The target is the bacterial ribonuclease VapC.

Target sequence: MKVVVDTSVWSLALRRNRTLEESPQILRLRELIADDRVALLGVIRQEVLSGIRQIEQFDRLREYLRAFPNLELAIKDYELAAEFYNTCRRNGIQGSNTDFLICAVAHRRGYSILTTDGDFALFGEHLPITLWQ

Starting nanobody (VHH) binder, numbered sequentially along the chain: QVQLVESGGGLVQAGGSLRLSCAASGFTFRNAIMGWYRQAPGKQRELVAAIISGGSTNYADFVKGRFTISRGNAKNTVYLQMNSLSVEDTAVYYCATSVLFGASAESADYWGQGTQVTVSS

Backbone model:
């Protein structure tokens, strides 16, 4: 079973000196990568790379991320993401279009979500998603 | 179970060459960053060379163009071609892997048992 790893976990894992402060999410990411269980969405690939200002580091990270197949999306993924946005909004819960696309993709494929972003716990109160534990 | 098995070490005259190999199993090789490290007696283990999944390489300063790291993803194998060897290159050489981006000794997840390289004057 694949796991969608959101930008927050990737960003944490890519920081310098992470070995001194590794979190449970980083340990889980290492295991998922080793077992080929990471689902990488194009929007997450974009967000991770857009955080890199130096061209040489950008190019090296881009090459590394190319080892992860890009998950193909369907029209229904985007439509469900919009439904999820509206569901959370009606309940006073705000999130980005990317957040709800992650939720829709994970739901439709039966994938879990690995994140450090506490907003996903709030989304889970109203959306049919499973956080990786 | 992750396994990294080094081979190709041995005794060589100064100025000579050796080719080290590391056979990897038990993990998704194409995603991994592969590296060679070395440890001489009484010294700390140090990075020699690393190669990321797409082929980009990084070398320690002491290599000075003498060594070349490469990988055969179809064979799950990483190589170190070592040329112009000197006595200072005498060490145990370790294959190591990290699945996360970022090359340092502290970031390696798994280590091989090592292969001895001895350079005689």
């Amino acid at each position: 079973m694949k796991v969608v790893v959101d930008t927050s976990v990737w960003s944490l894992a890519l920081r310098r000196n992470r070995t001194l402060e590794e979190s449970p999410q980083i340990l889980r990411l290492r295991e998922l990568i080793a077992d080929d269980r990471v689902a990488l969405l194009g929007v997450i690939r974009q967000e991770v790379l857009s955080g890199i200002r130096q061209i040489e580091q950008f190019d090296r990270l881009r090459e590394y991320l190319r080892a992860f197949p890009n998950l193909e999306l369907a029209i229904k993924d985007y439509e469900l993401a919009a439904e999820f946005y509206n569901t959370c909004r009606r309940n006073g819960i705000q999130g980005s279009n990317t957040d709800f696309l992650i939720c829709a993709v994970a739901h439709r494929r039966g994938y879990s979500i690995l994140t450090t972003d506490g907003d996903f716990a709030l989304f889970g109160e109203h959306l049919p998603i499973t956080l990786w534990q | 179970q992750v396994q990294l098995v080094e081979s190709g070490g041995g005794l060589v005259q100064a100025g000579g060459s050796l080719r080290l190999s590391c056979a990897a199993s038990g993990f998704t090789f194409r995603n991994a960053i592969m590296g060679w490290y070395r440890q001489a007696p009484g010294k700390q283990r140090e990075l020699v060379a690393a190669i990321i999944s797409g082929g980009s390489t990084n070398y320690a300063d002491f290599v000075k163009g003498r060594f070349t790291i490469s990988r055969g993803n179809a064979k799950n194998t990483v190589y170190l071609q070592m040329n112009s060897l000197s006595v200072e290159d005498t060490a145990v050489y370790y294959c190591a892997t990290s699945v996360l981006f970022g090359a340092s000794a502290e970031s390696a997840d798994y280590w091989g048992q090592g292969t001895q390289v001895t350079v005689s004057s």

All structures and binding outcomes described here are computed predictions, not measurements.

## Variant 1: N58Y, L100V

In the N58Y/L100V variant, the binder's predicted hold on the target is weaker than in the starting design, which serves as the template. Binder L100, in CDR3, lies against target L29 and R30, whereas N58, in CDR2, has no stable partner. The variant cannot be placed reliably on the target. The shorter valine may fill the site poorly, but the tyrosine could also contribute.

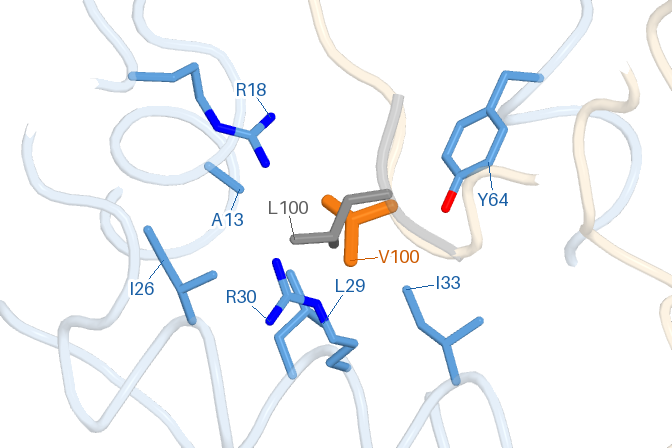
L100V near target L29, R30 and I33, with the old side chain gray, the new one orange and target residues blue. In every panel, a dashed line is a polar contact in that particular model; only those that persist from model to model count as bonds in the text.

## Variant 2: R30D, D109R

With R30D and D109R, the binder is predicted to bind less tightly. In the template, binder R30 (CDR1) forms a salt bridge with target D36 and a hydrogen bond to the target A67 backbone, while binder D109 (CDR3) pairs with target R30. Both reversals would bring like charges together, which may explain why no dependable binding mode emerges.

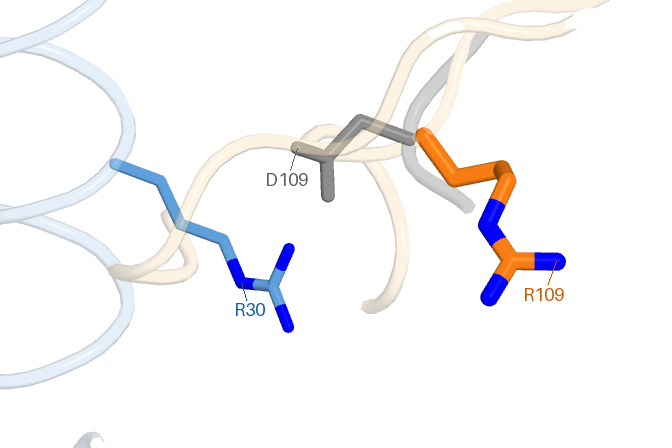
D109R beside target R30, with the variant superimposed on the template's pose.

## Variant 3: R30N, S53Y, V99D

The R30N/S53Y/V99D variant is expected to bind less strongly than the template. Binder V99 (CDR3) nestles against target R30, I33 and A34, and its backbone hydrogen-bonds to target Y64. Aspartate would bring charge into this partly nonpolar site. Binder R30 also loses the charge that pairs with target D36, and S53 (CDR2), which only grazes the target, becomes bulky. The variant's position is uncertain, and these effects cannot be separated.

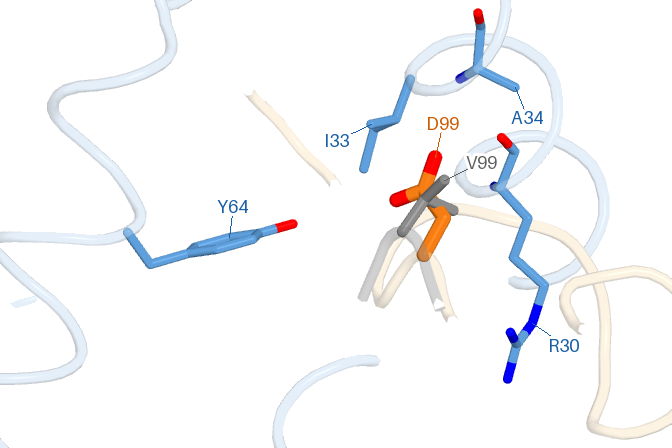
V99D among target R30, I33, A34 and Y64, overlaid on the template's pose.

## Variant 4: G54R, S56R, L100D

Modelling indicates that G54R, S56R and L100D together weaken the interface. In the template's CDR2, S56 hydrogen-bonds to target E63 through both backbone and side chain, with G54 close by. Arginines might seem suited to that glutamate, yet no well-defined complex results. They may crowd the loop, or binder D100 may substitute poorly for leucine against target L29.

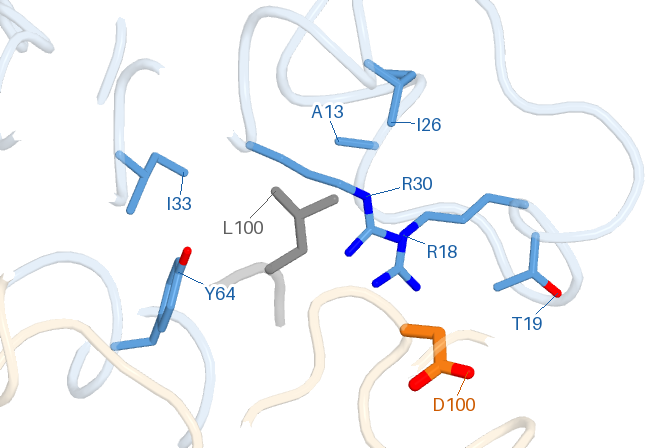
L100D near target I26, R30 and I33, overlaid on the template's pose.

## Variant 5: N31P, G102Y

In the N31P/G102Y variant, the binder's computed hold on the target is stronger. Binder P31 (CDR1) rests on target I33 and F68, as the asparagine does, but offers them a nonpolar surface. In CDR3, where G102 merely brushes target R18, Y102 lies against target R16 and hydrogen-bonds to target R16 and R30.

Elsewhere, binder G54 gains a backbone hydrogen bond to target E63, while binder R30 loses its salt bridge to target D36 and binder V99 its contact with target A34. Either replacement could account for the gain, and both enter the template.

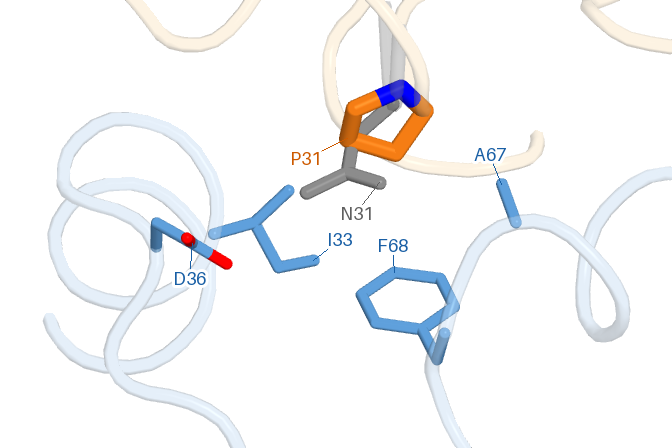
N31P beside target I33 and F68.

## Variant 6: T28M, S104N, D109F

With T28M, S104N and D109F, the binder is predicted to bind far less tightly. Binder T28 (CDR1) hydrogen-bonds to the backbone of target A34 and D36, binder D109 pairs with target R30, and binder S104 (CDR3) only skims target N17. The variant has no reliable placement, possibly because nothing in this template compensates for the polar groups removed at 28 and 109.

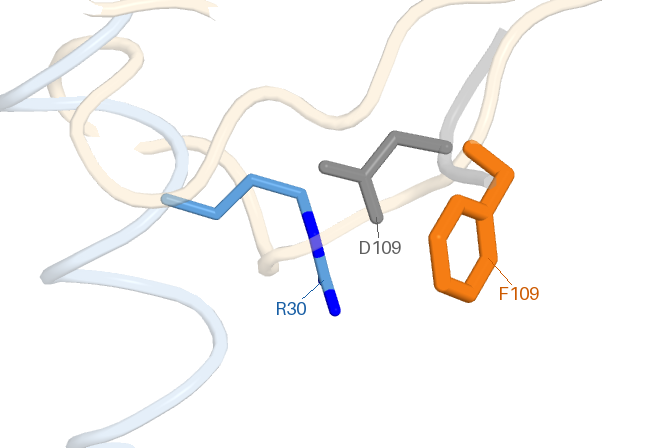
D109F beside target R30, superimposed on the template's pose.

## Variant 7: T28M, D109F

The T28M/D109F variant is expected to bind much less strongly than the template. Again no defined complex emerges, so the preceding loss does not require S104N. Methionine lacks threonine's hydroxyl, and phenylalanine cannot form a salt bridge with target R30. In this template, at least one of these changes appears costly.

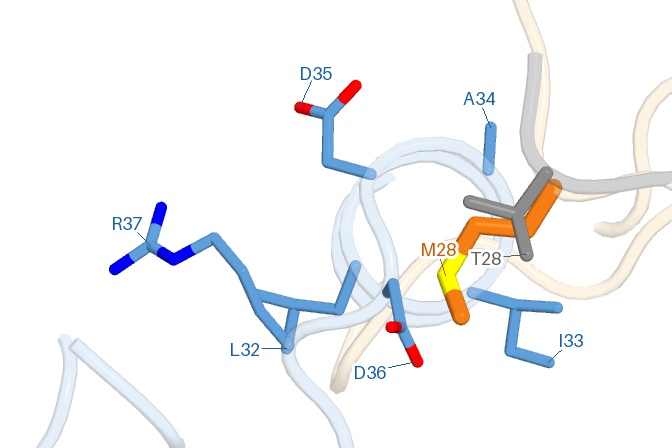
T28M near target A34, D35 and D36, overlaid on the template's pose.

## Variant 8: T28G, G54E

Modelling indicates that T28G and G54E greatly weaken the interface. Glycine at binder position 28 removes the side chain that meets target A34 and D36. Glutamate at binder position 54 puts a negative charge beside target E63, the partner of the G54 backbone. Lost contact and repulsion are both plausible, though the variant's placement is too uncertain to distinguish them.

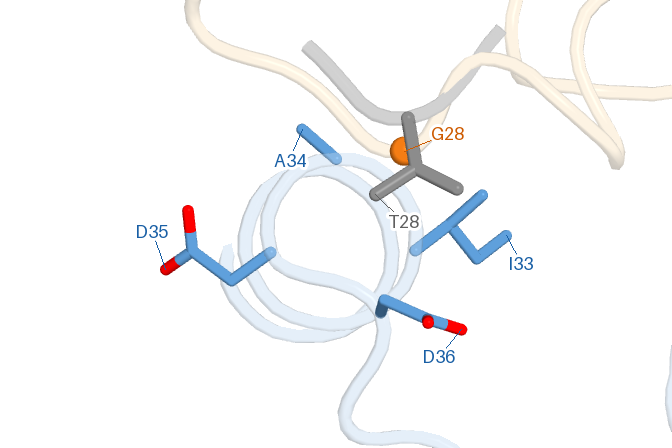
T28G near target A34 and D36.

## Variant 9: F101S, D109S

In the F101S/D109S variant, the binder's predicted hold on the target is far weaker. Binder F101 (CDR3) occupies a pocket lined by target L14, R60, L61 and Y64. A small, polar serine would probably leave it largely empty, while the other replacement removes the salt bridge to target R30. No dependable arrangement of the chains is found.

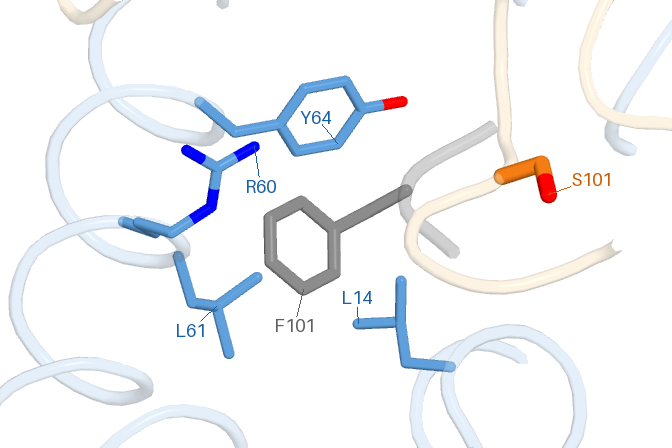
F101S among target L14, R60, L61 and Y64.

## Variant 10: R30Y, P31W, Y102N

With R30Y, P31W and Y102N, the binder is computed to bind much less tightly. In the template, binder R30 touches target A67, and binder P31 fits against target I33 and F68. Tryptophan may be too large there, and asparagine at 102 too short to reach target R16 and R30. Without a settled structure, the cause remains open.

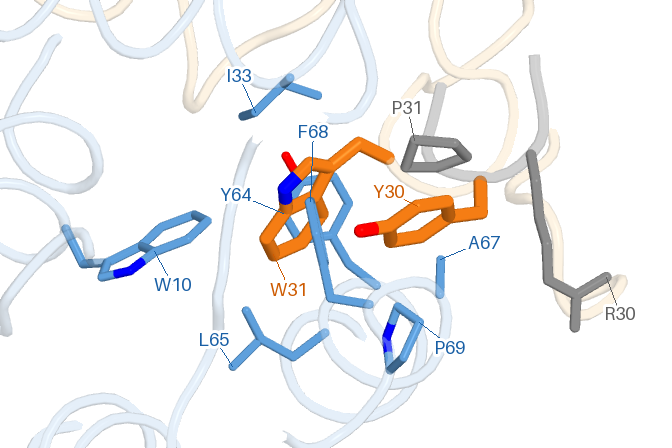
P31W and R30Y near target I33, A67 and F68, superimposed on the template's pose.

## Variant 11: G54S, L100N

The G54S/L100N variant is expected to bind far less strongly than the template. Asparagine puts a polar amide where binder L100 meets target L29 and R30, and serine may restrict the backbone geometry that lets binder G54 reach target E63. The variant cannot be positioned reliably. Valine, aspartate and asparagine at 100 all accompany losses, although always alongside other replacements.

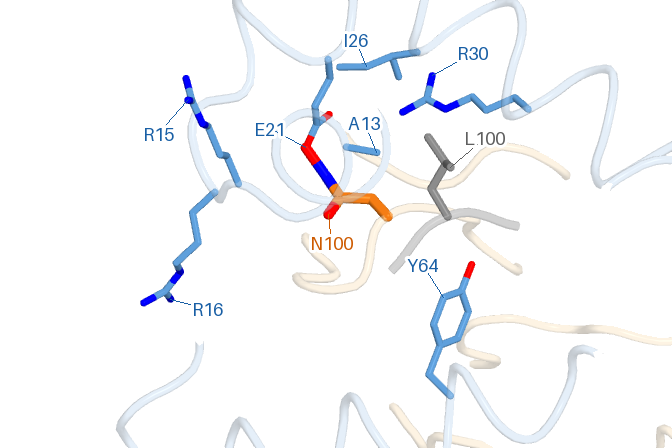
L100N near target A13, R16, I26 and R30.

## Variant 12: F101M, A103S

Modelling indicates that F101M and A103S leave the interface about as strong as before. Binder M101 keeps the contacts with target R60, L61 and Y64 but not L14, suggesting that another large hydrophobic side chain can serve here. Binder position 103 stays marginal, moving from target Q57 to N17. Binder L100 gains contact with target A13, and binder I52 loses target R60. The template is retained.

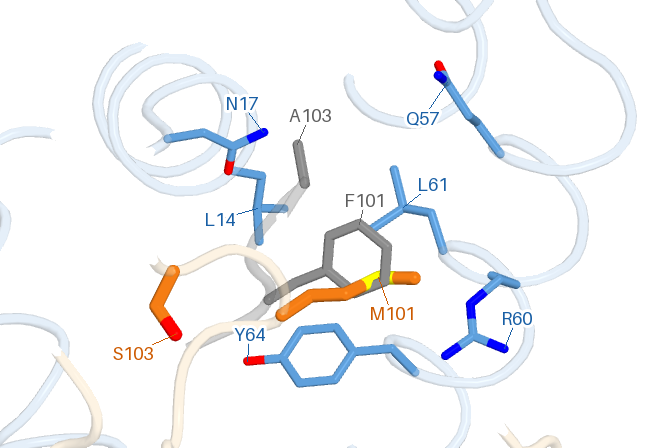
F101M and A103S near target L14, N17, Q57, R60, L61 and Y64.

## Variant 13: G54K, D109P

In the G54K/D109P variant, the binder's modelled hold on the target is much weaker. Lysine could in principle pair with target E63, but no credible binding mode results. Proline removes the charge facing target R30 and may distort CDR3, while losing glycine may strain CDR2.

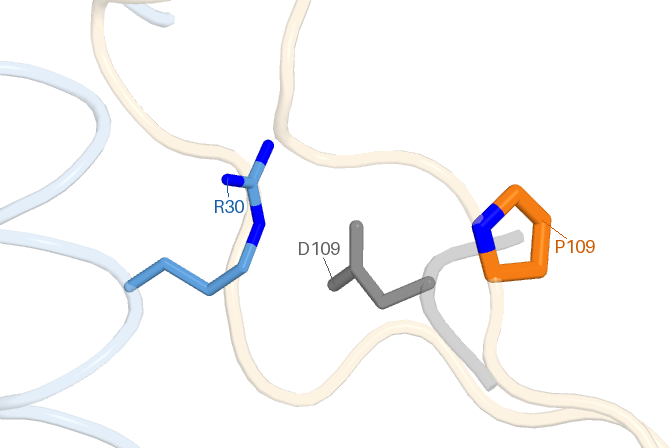
D109P beside target R30, overlaid on the template's pose.

## Variant 14: I52L, S98D, Y102E

With I52L, S98D and Y102E, the binder is predicted to bind more tightly. Binder S98 (CDR3) has no stable partner, whereas D98 forms a salt bridge with target R18. Binder E102 exchanges the tyrosine's hydrogen bonds for salt bridges with target R16 and R18. Binder L52 (CDR2) keeps isoleucine's contacts with target R60 and E63.

Among other shifts, binder R30 and S53 gain hydrogen bonds to the target backbone, and binder P31 loses target I33. Charge complementarity with the arginine-rich loop is a likely explanation, although no replacement is isolated. All three enter the template.

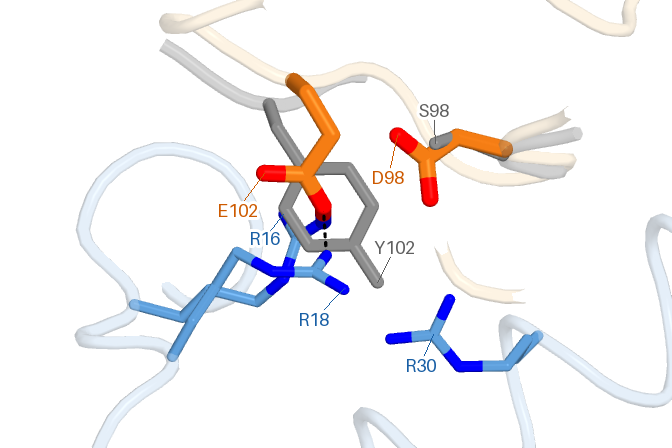
Y102E and S98D near target R16, R18 and R30.

## Variant 15: T28M, D109F

The T28M/D109F variant is expected to bind more strongly than the current template. Binder M28 preserves the backbone-to-backbone hydrogen bond with target A34, gives up threonine's side-chain hydrogen bonds, and extends across target D36, A67 and F68. Binder F109 loses aspartate's salt bridges with target R18 and R30 and instead lies against the latter. Binder P31 and V99 gain packing, while binder R30, L52 and S53 lose some contacts.

The same pair is strongly unfavorable in variant 7, so its effect depends on the intervening I52L, S98D and Y102E. Plausibly, the new acidic residues make the charge at 109 dispensable, since binder D98 now pairs with target R30. Both replacements are carried forward.

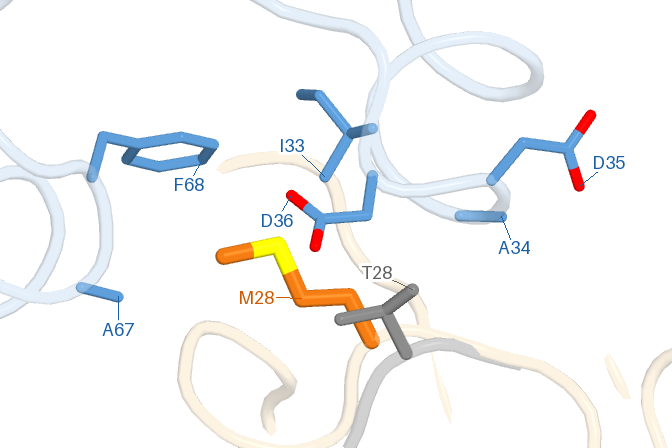
T28M near target A34, D36, A67 and F68.

## Variant 16: M28P, F101K

Modelling indicates that M28P and F101K sharply weaken the interface. Proline lacks a backbone NH and may disrupt the hydrogen bond to target A34, as well as losing methionine's reach. Lysine brings a positive charge into the largely hydrophobic pocket beside target R60. Either could explain the lack of a defined complex, and the template stands.

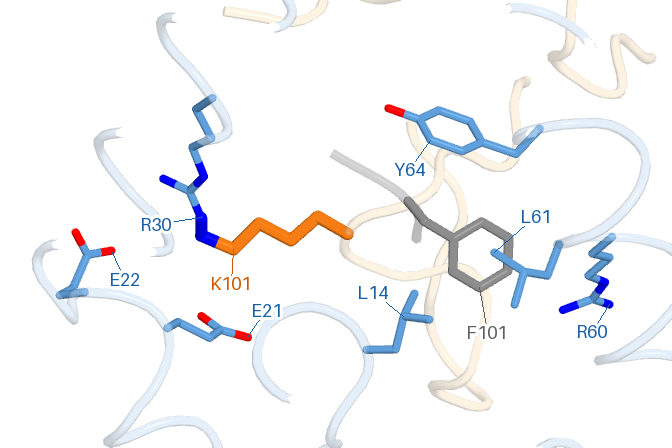
F101K near target L14, R60, L61 and Y64.

## Final design and target preferences

The best design is variant 15, with predicted binding far stronger than at the start. It carries T28M, N31P, I52L, S98D, G102E and D109F.

Final sequence: QVQLVESGGGLVQAGGSLRLSCAASGFMFRPAIMGWYRQAPGKQRELVAAILSGGSTNYADFVKGRFTISRGNAKNTVYLQMNSLSVEDTAVYYCATDVLFEASAESAFYWGQGTQVTVSS

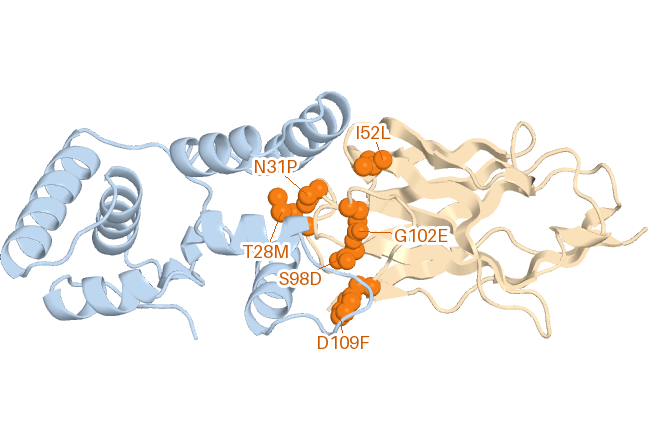
The final complex, with the target pale blue, the binder pale orange and side chains that differ from the start as orange spheres.

The predictions favor a hydrophobic CDR3 core flanked by acidic residues, although every preference is inferred from combined replacements. Binder V99 and L100 cover target L29, R30, I33 and A34, while position 101 suits phenylalanine or methionine against target R60, L61 and Y64. On either side, binder D98 and E102 pair with target R30 and R16, respectively. In CDR1, methionine at 28 and compact proline at 31 cover target A67 and F68, with the backbone at 28 bonded to target A34.

The predictions disfavor variants with polar or charged residues at binder positions 99 to 101, glycine or proline at 28, tryptophan at 31, or a replaced G54. They favor M28 with F109 only in the template bearing L52, D98 and E102, which suggests keeping the acid at 109 until other binder residues engage the target's arginines.